Engineer: Which surface of the target does this nanobody cover? The target is the sulfur carrier protein ThiS from Bacillota: MTLNGVEKEVPGKISLLELLQQEGFQTERIAVEKNGEIIPKAAYEATWISETDKLEVVSFVGGG

The starting binder is: EVQLLESGGGLVQPGGSLRLSCAASGRLGRIVLMAWFRQAPGKERELVSEIAYDGDIYYADSVKGRFTISRDNSKNTLYLQMNSLKPEDTAVYYCNANAMRGATLDVYWGQGTLVTVSS

Folding the sequences together gives this model.
């Protein structure tokens, strides 16, 4: 799978929430797109990541 | 490629109300966060409130219970309802949007609308 254009291996079954935490994202201040679809924060735990997935993750900018 | 235009500012007495609007135009499909900031004379710009694409809302402590942020997706418009206004709310209010473009975040600002709270 790719994360922000970088190829990464997916060891076994992993949720989007677990992946984001392993990668060090602060899940309260990000937006996630999986295969062209924005995934809401409430769905992170129930969303599973496969080897063919393309993830784009951005951190919000606004607070000081 | 996203343009933001604020309106609704003006002069109001303490205890009064105003409703600010921010009309968004251009390529709007990837906006993931919209926010209101304000800058009072002699102070740094500060976050007032923000609303994320999934409906999560934040308010600065100084405005909680008095201000309400909302978004009308059919009109691509962000609102700030300001009640129980105080002289310390006097500032230029700015609309802000974050738009997702792949792994890149594009940030847009409006020109600002002045709110003056004075008797």
């Amino acid at each position: 799978m790719t994360l922000n254009g970088v190829e990464k291996e997916v060891p076994g079954k992993i949720s989007l929430l677990e992946l984001l935490q392993q990668e060090g994202f602060q899940t309260e201040r990000i937006a996630v797109e999986k295969n062209g679809e924005i995934i809401p924060k409430a769905a992170y735990e129930a969303t599973w990541i496969s080897e063919t997935d393309k993830l784009e993750v951005v951190s919000f900018v606004g607070g000081g | 490629e996203v343009q933001l235009l604020e309106s609704g500012g003006g002069l109001v007495q303490p205890g009064g109300s105003l409703r600010l609007s921010c009309a968004a135009s251009g390529r709007l499909g990837r906006i993931v966060l919209m926010a209101w900031f304000r800058q009072a004379p002699g102070k740094e710009r500060e976050l007032v409130s923000e609303i994320a694409y999934d409906g999560d809302i934040y308010y600065a402590d100084s405005v909680k219970g008095r201000f309400t942020i909302s978004r009308d997706n059919s009109k691509n418009t962000l609102y700030l309802q300001m009640n129980s206004l105080k002289p310390e709310d006097t500032a230029v209010y700015y609309c802000n949007a974050n738009a997702m473009r792949g792994a890149t975040l594009d940030v847009y600002w409006g020109q600002g609308t002045l709110v003056t709270v004075s008797s």

Analyst: It covers exposed strands, neighbouring loops and a short helix, along with the glycine-rich tail. The binder's CDR1 meets target A31, E33 and F60, CDR2 lies along I38 to K41, and CDR3 reaches V58, F60 and V61. Numbering runs sequentially along each chain, without an antibody scheme. All structures and binding effects here are computed, and only experiments could confirm them.

Engineer: What does Y to K at binder position 58 do?

Analyst: Predicted affinity is essentially unchanged, so the starting design remains the running best. This CDR2 tyrosine has no stable contact with the target. Lysine puts a positive charge near target R29, apparently at little cost.

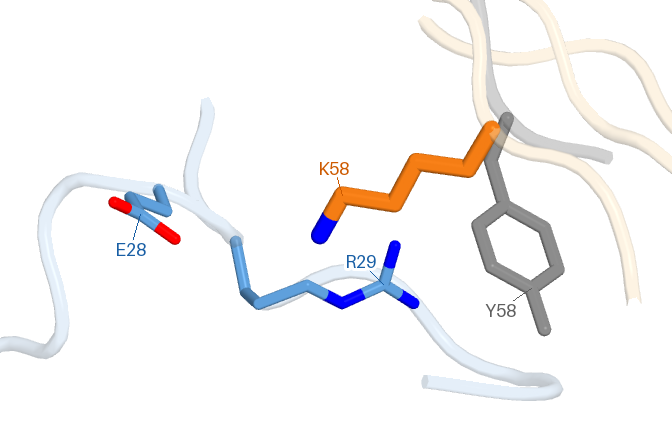
Y to K at binder position 58 near target E28 and R29, with the old side chain gray, the new one orange and target residues blue. The close-ups each come from a single predicted structure, whose polar contacts are dashed; the text follows the consensus of the predictions, so the two can differ.

Engineer: And V to M at position 32, in CDR1?

Analyst: Predicted affinity decreases. Valine rests against target A31 and F60. Methionine also reaches I38, but binder L105 loses contact with target V61, so the longer chain may disturb the fit elsewhere.

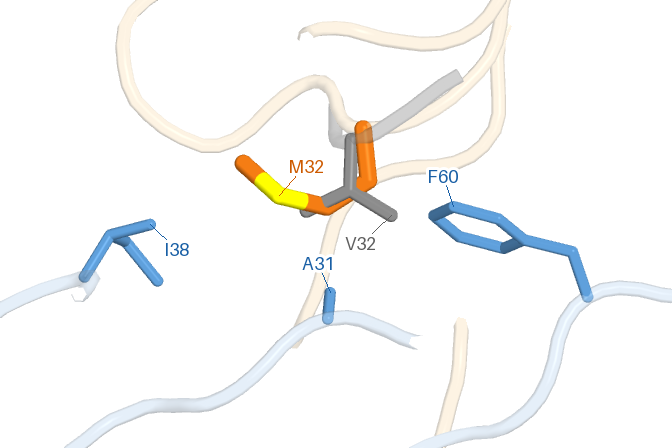
V to M at position 32, with target A31, I38 and F60.

Engineer: What about L to E at position 33?

Analyst: That change decreases predicted affinity. Leucine sits against the ring of target F60, whereas with glutamate the binder cannot be placed reliably. A charge probably suits this nonpolar spot poorly.

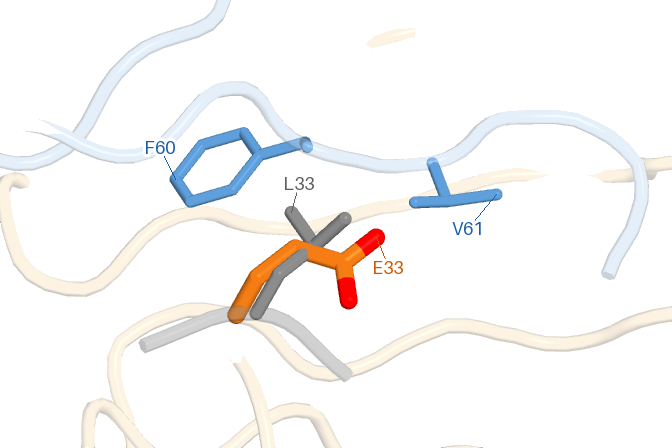
L to E at position 33, with target F60 and V61.

Engineer: In CDR3, how does L to D at position 105 fare?

Analyst: Predicted affinity decreases. Leucine spans target V58, F60 and V61, and aspartate leaves the binding arrangement uncertain. Covering that hydrophobic patch with a short, charged group is likely to be costly.

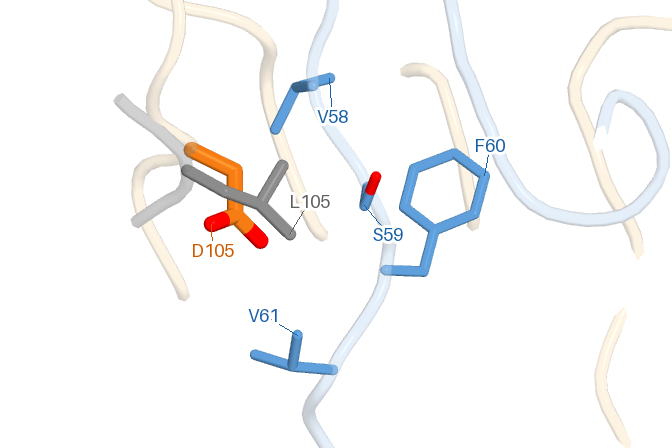
L to D at position 105, with target V58, S59, F60 and V61.

Engineer: Suppose we change N to Q at position 98.

Analyst: Predicted affinity increases, and this becomes the running best. Both amides hydrogen-bond to the backbone of target V61, but the longer glutamine also nestles against that residue. This may outweigh the contact binder L105 loses with V61.

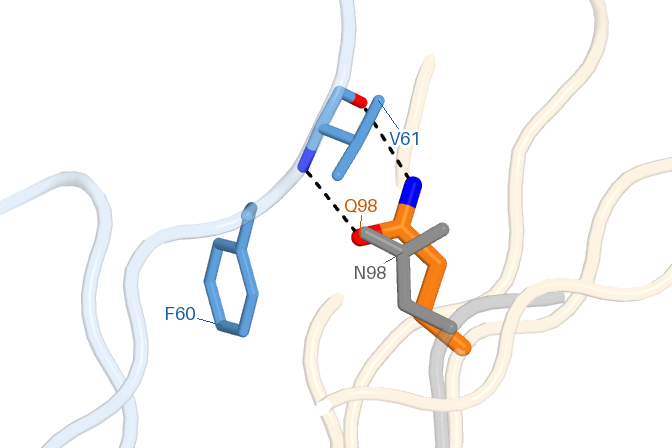
N to Q at position 98, with target F60 and V61.

Engineer: Next door, what comes of A to S at position 99?

Analyst: The step increases predicted affinity, so S99 joins Q98 in the running best. Neither alanine nor serine holds a steady target contact. However, binder R30 gains close contact with target E33 and a hydrogen bond to the G36 backbone, while binder M100 reaches target V57. The effect may be indirect, through the shape of CDR3.

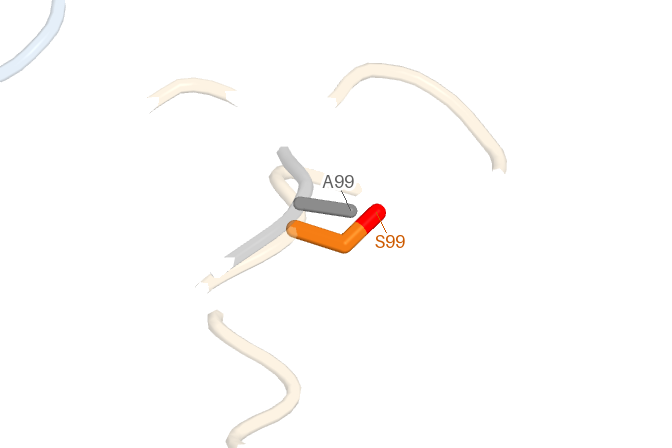
A to S at position 99, with no target residue close enough to draw.

Engineer: What happens with Q to D at position 98?

Analyst: Predicted affinity decreases sharply. Aspartate keeps the hydrogen bond to target V61 and adds one to the G62 backbone. Binder N96 and W109 also engage target G63, though binder M100 leaves V57. These contacts don't explain the drop; one possibility is the cost of stripping water from a charged group.

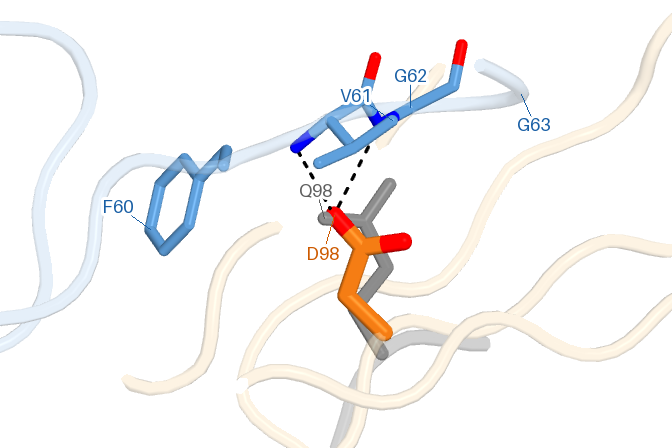
Q to D at position 98, with target F60, V61, G62 and G63.

Engineer: Over in CDR2, what about Y to W at position 53?

Analyst: There is a decrease in predicted affinity. Tyrosine lies against target I38, and tryptophan extends to P40 as well. Yet binder R30 loosens against target E33 and binder L105 leaves V61, suggesting that the bigger ring shifts the binder.

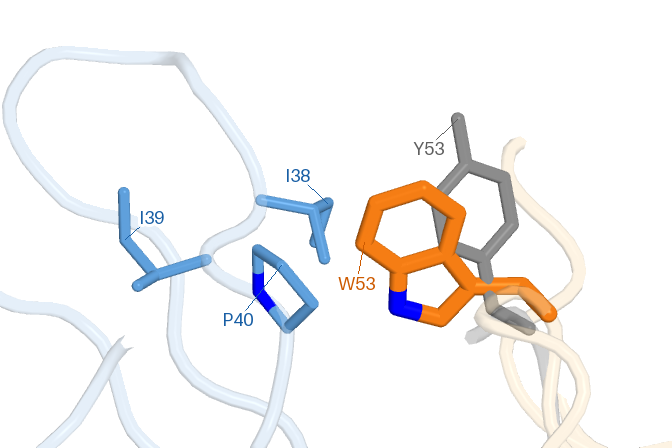
Y to W at position 53, with target I38, I39 and P40.

Engineer: And G to N at position 102?

Analyst: Predicted affinity decreases. Either residue only grazes target E33, E56 and V58, but with asparagine, binder R30 loses contacts with target E33, G36 and I38. Glycine may allow a CDR3 shape that supports the neighbouring loop.

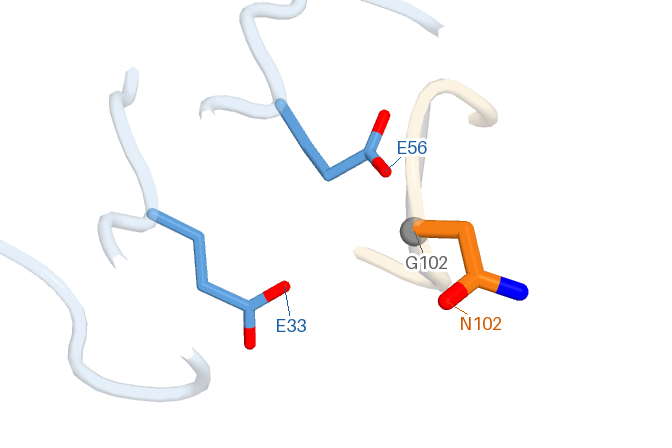
G to N at position 102, with target E33 and E56.

Engineer: How does D to M at position 54 compare?

Analyst: It decreases predicted affinity. Aspartate touches target P40, hydrogen-bonds to the K41 backbone and forms a salt bridge with that lysine. Methionine keeps only the P40 contact, and binder R30, M100 and L105 lose contacts too. The missing link to K41 is a likely cause.

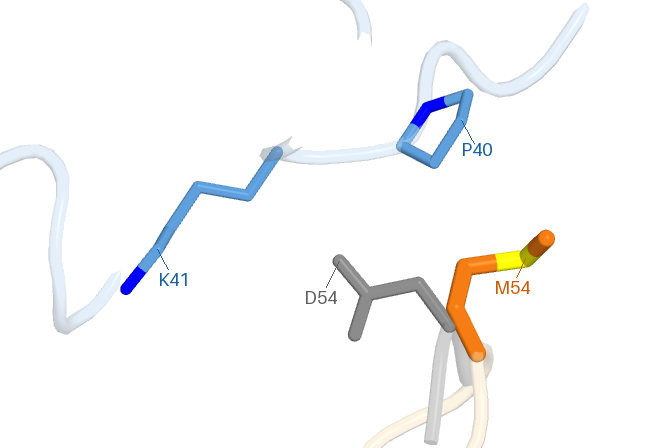
D to M at position 54, with target P40 and K41.

Engineer: What does T to I at position 104 bring?

Analyst: Predicted affinity holds about level, and threonine stays. Both side chains merely brush target V58, so the extra hydrophobicity seems to find little to cover.

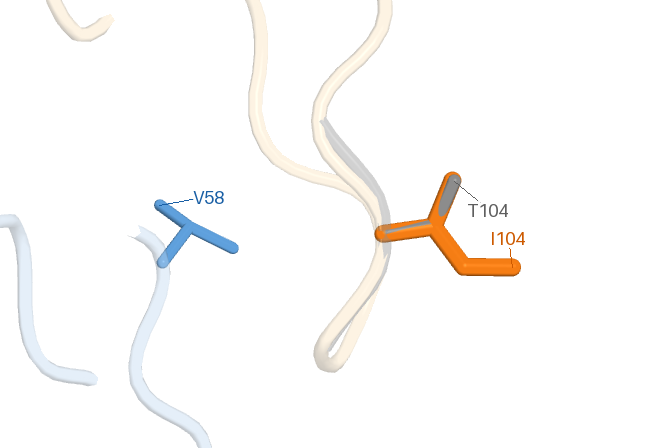
T to I at position 104, with target V58.

Engineer: And L to V at position 105?

Analyst: Predicted affinity decreases. Valine keeps leucine's contact with target V58 but misses F60 and V61. Binder A52 gains contact with F60, while binder R30 loosens against target E33. With the aspartate result, this suggests that position 105 needs reach as well as hydrophobicity.

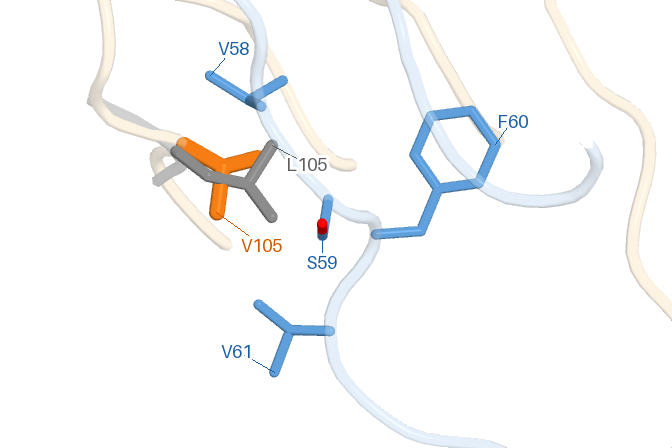
L to V at position 105, with target V58, S59, F60 and V61.

Engineer: What about D to N at position 54?

Analyst: The decrease in predicted affinity is large. Asparagine resembles aspartate in shape but is neutral, and it only skims target K41, without the salt bridge, backbone hydrogen bond or P40 contact. Binder R30 and M100 also lose contacts. Methionine's hold on P40 may be why it fares less badly.

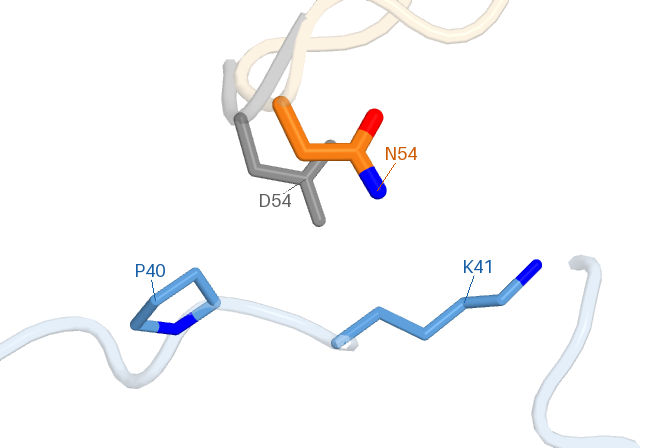
D to N at position 54, with target P40 and K41.

Engineer: How does Y to E at binder position 58 turn out?

Analyst: Predicted affinity stays much the same, and tyrosine is kept. Neither residue engages the target steadily, although binder D54 slips off target P40. With either charge tolerated, this position appears peripheral.

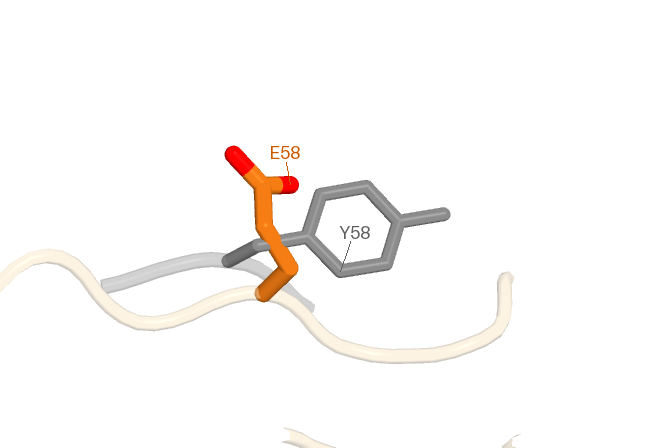
Y to E at position 58, with no target residue close enough to draw.

Engineer: And D to L at position 54?

Analyst: Predicted affinity decreases. Like methionine, leucine touches target P40 but gives up aspartate's bonds to K41, and binder R30 and L105 lose contacts. Every replacement tried here removes the negative charge, which points to its importance.

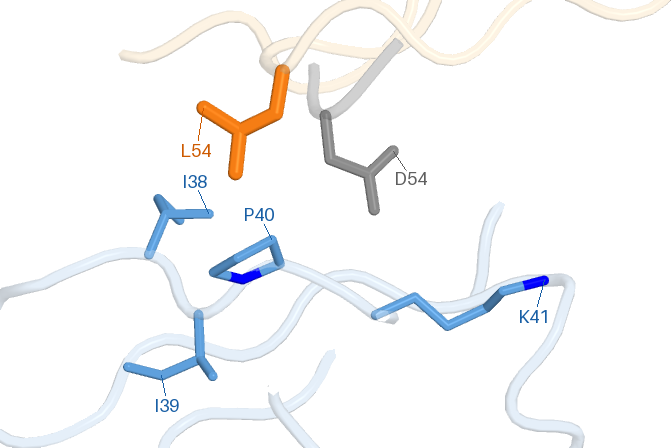
D to L at position 54, with target I38, I39, P40 and K41.

Engineer: What does A to D at position 52 do?

Analyst: It increases predicted affinity and is carried into the running best. Alanine hardly reaches target K41, whereas aspartate forms a salt bridge with it and lies against F60. The added charge probably helps by joining binder D54 and D56 around that lysine.

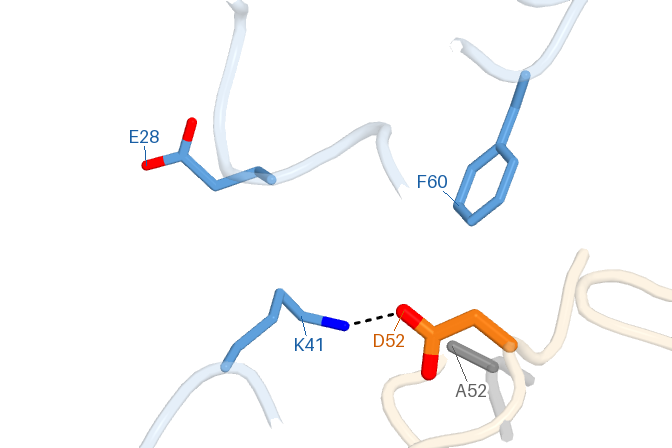
A to D at position 52, with target E28, K41 and F60.

Engineer: With D52 in place, what about L to V at position 105?

Analyst: Again, predicted affinity decreases, so leucine stays. It covers target V58, F60 and V61, while valine makes only glancing contact with V58, S59 and V61. The shorter side chain seems to fall short in this setting too.

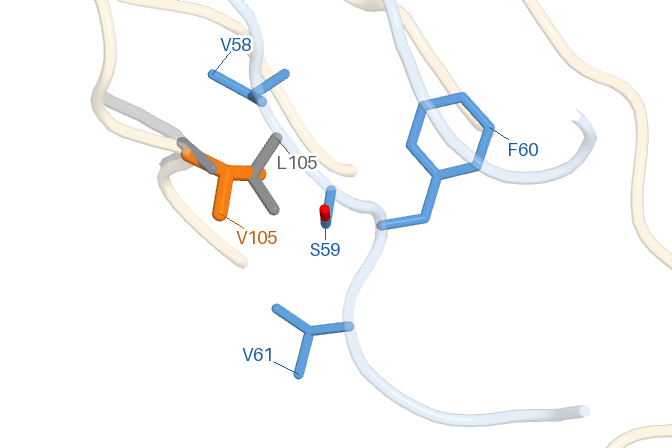
L to V at position 105, with target V58, S59, F60 and V61.

Engineer: Which design is best overall?

Analyst: The one combining N to Q at position 98, A to S at position 99 and A to D at position 52. Its predicted affinity is far above the starting design's, and its interface is modelled with confidence. Its sequence is: EVQLLESGGGLVQPGGSLRLSCAASGRLGRIVLMAWFRQAPGKERELVSEIDYDGDIYYADSVKGRFTISRDNSKNTLYLQMNSLKPEDTAVYYCNAQSMRGATLDVYWGQGTLVTVSS

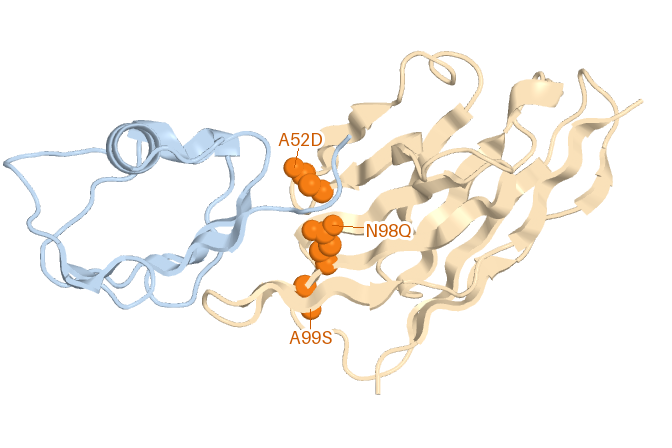
The final complex, with the target pale blue, the binder pale orange and the side chains that differ from the start as orange spheres.

Engineer: So what does this target want from a binder?

Analyst: The predictions favor hydrophobic side chains that fit the surface formed by target A31, V58, F60 and V61: binder V32, L33, M100, L105 and V107, with Y53 beside target I38. They favor aspartates at binder positions 52, 54 and 56 around target K41. Binder R30 pairs with target E33 and binder E50 with target R29, though these, like D56, M100 and V107, are never varied.

In CDR3, neutral glutamine at 98 suits the target's V61 backbone, while serine at 99 and glycine at 102 seem to help indirectly. Binder positions 58 and 104 tolerate the changes tried. The predictions argue against a negative charge at binder positions 33, 98 or 105, extra bulk at 32 or 53, a shorter side chain at 105, and removing the charge at 54.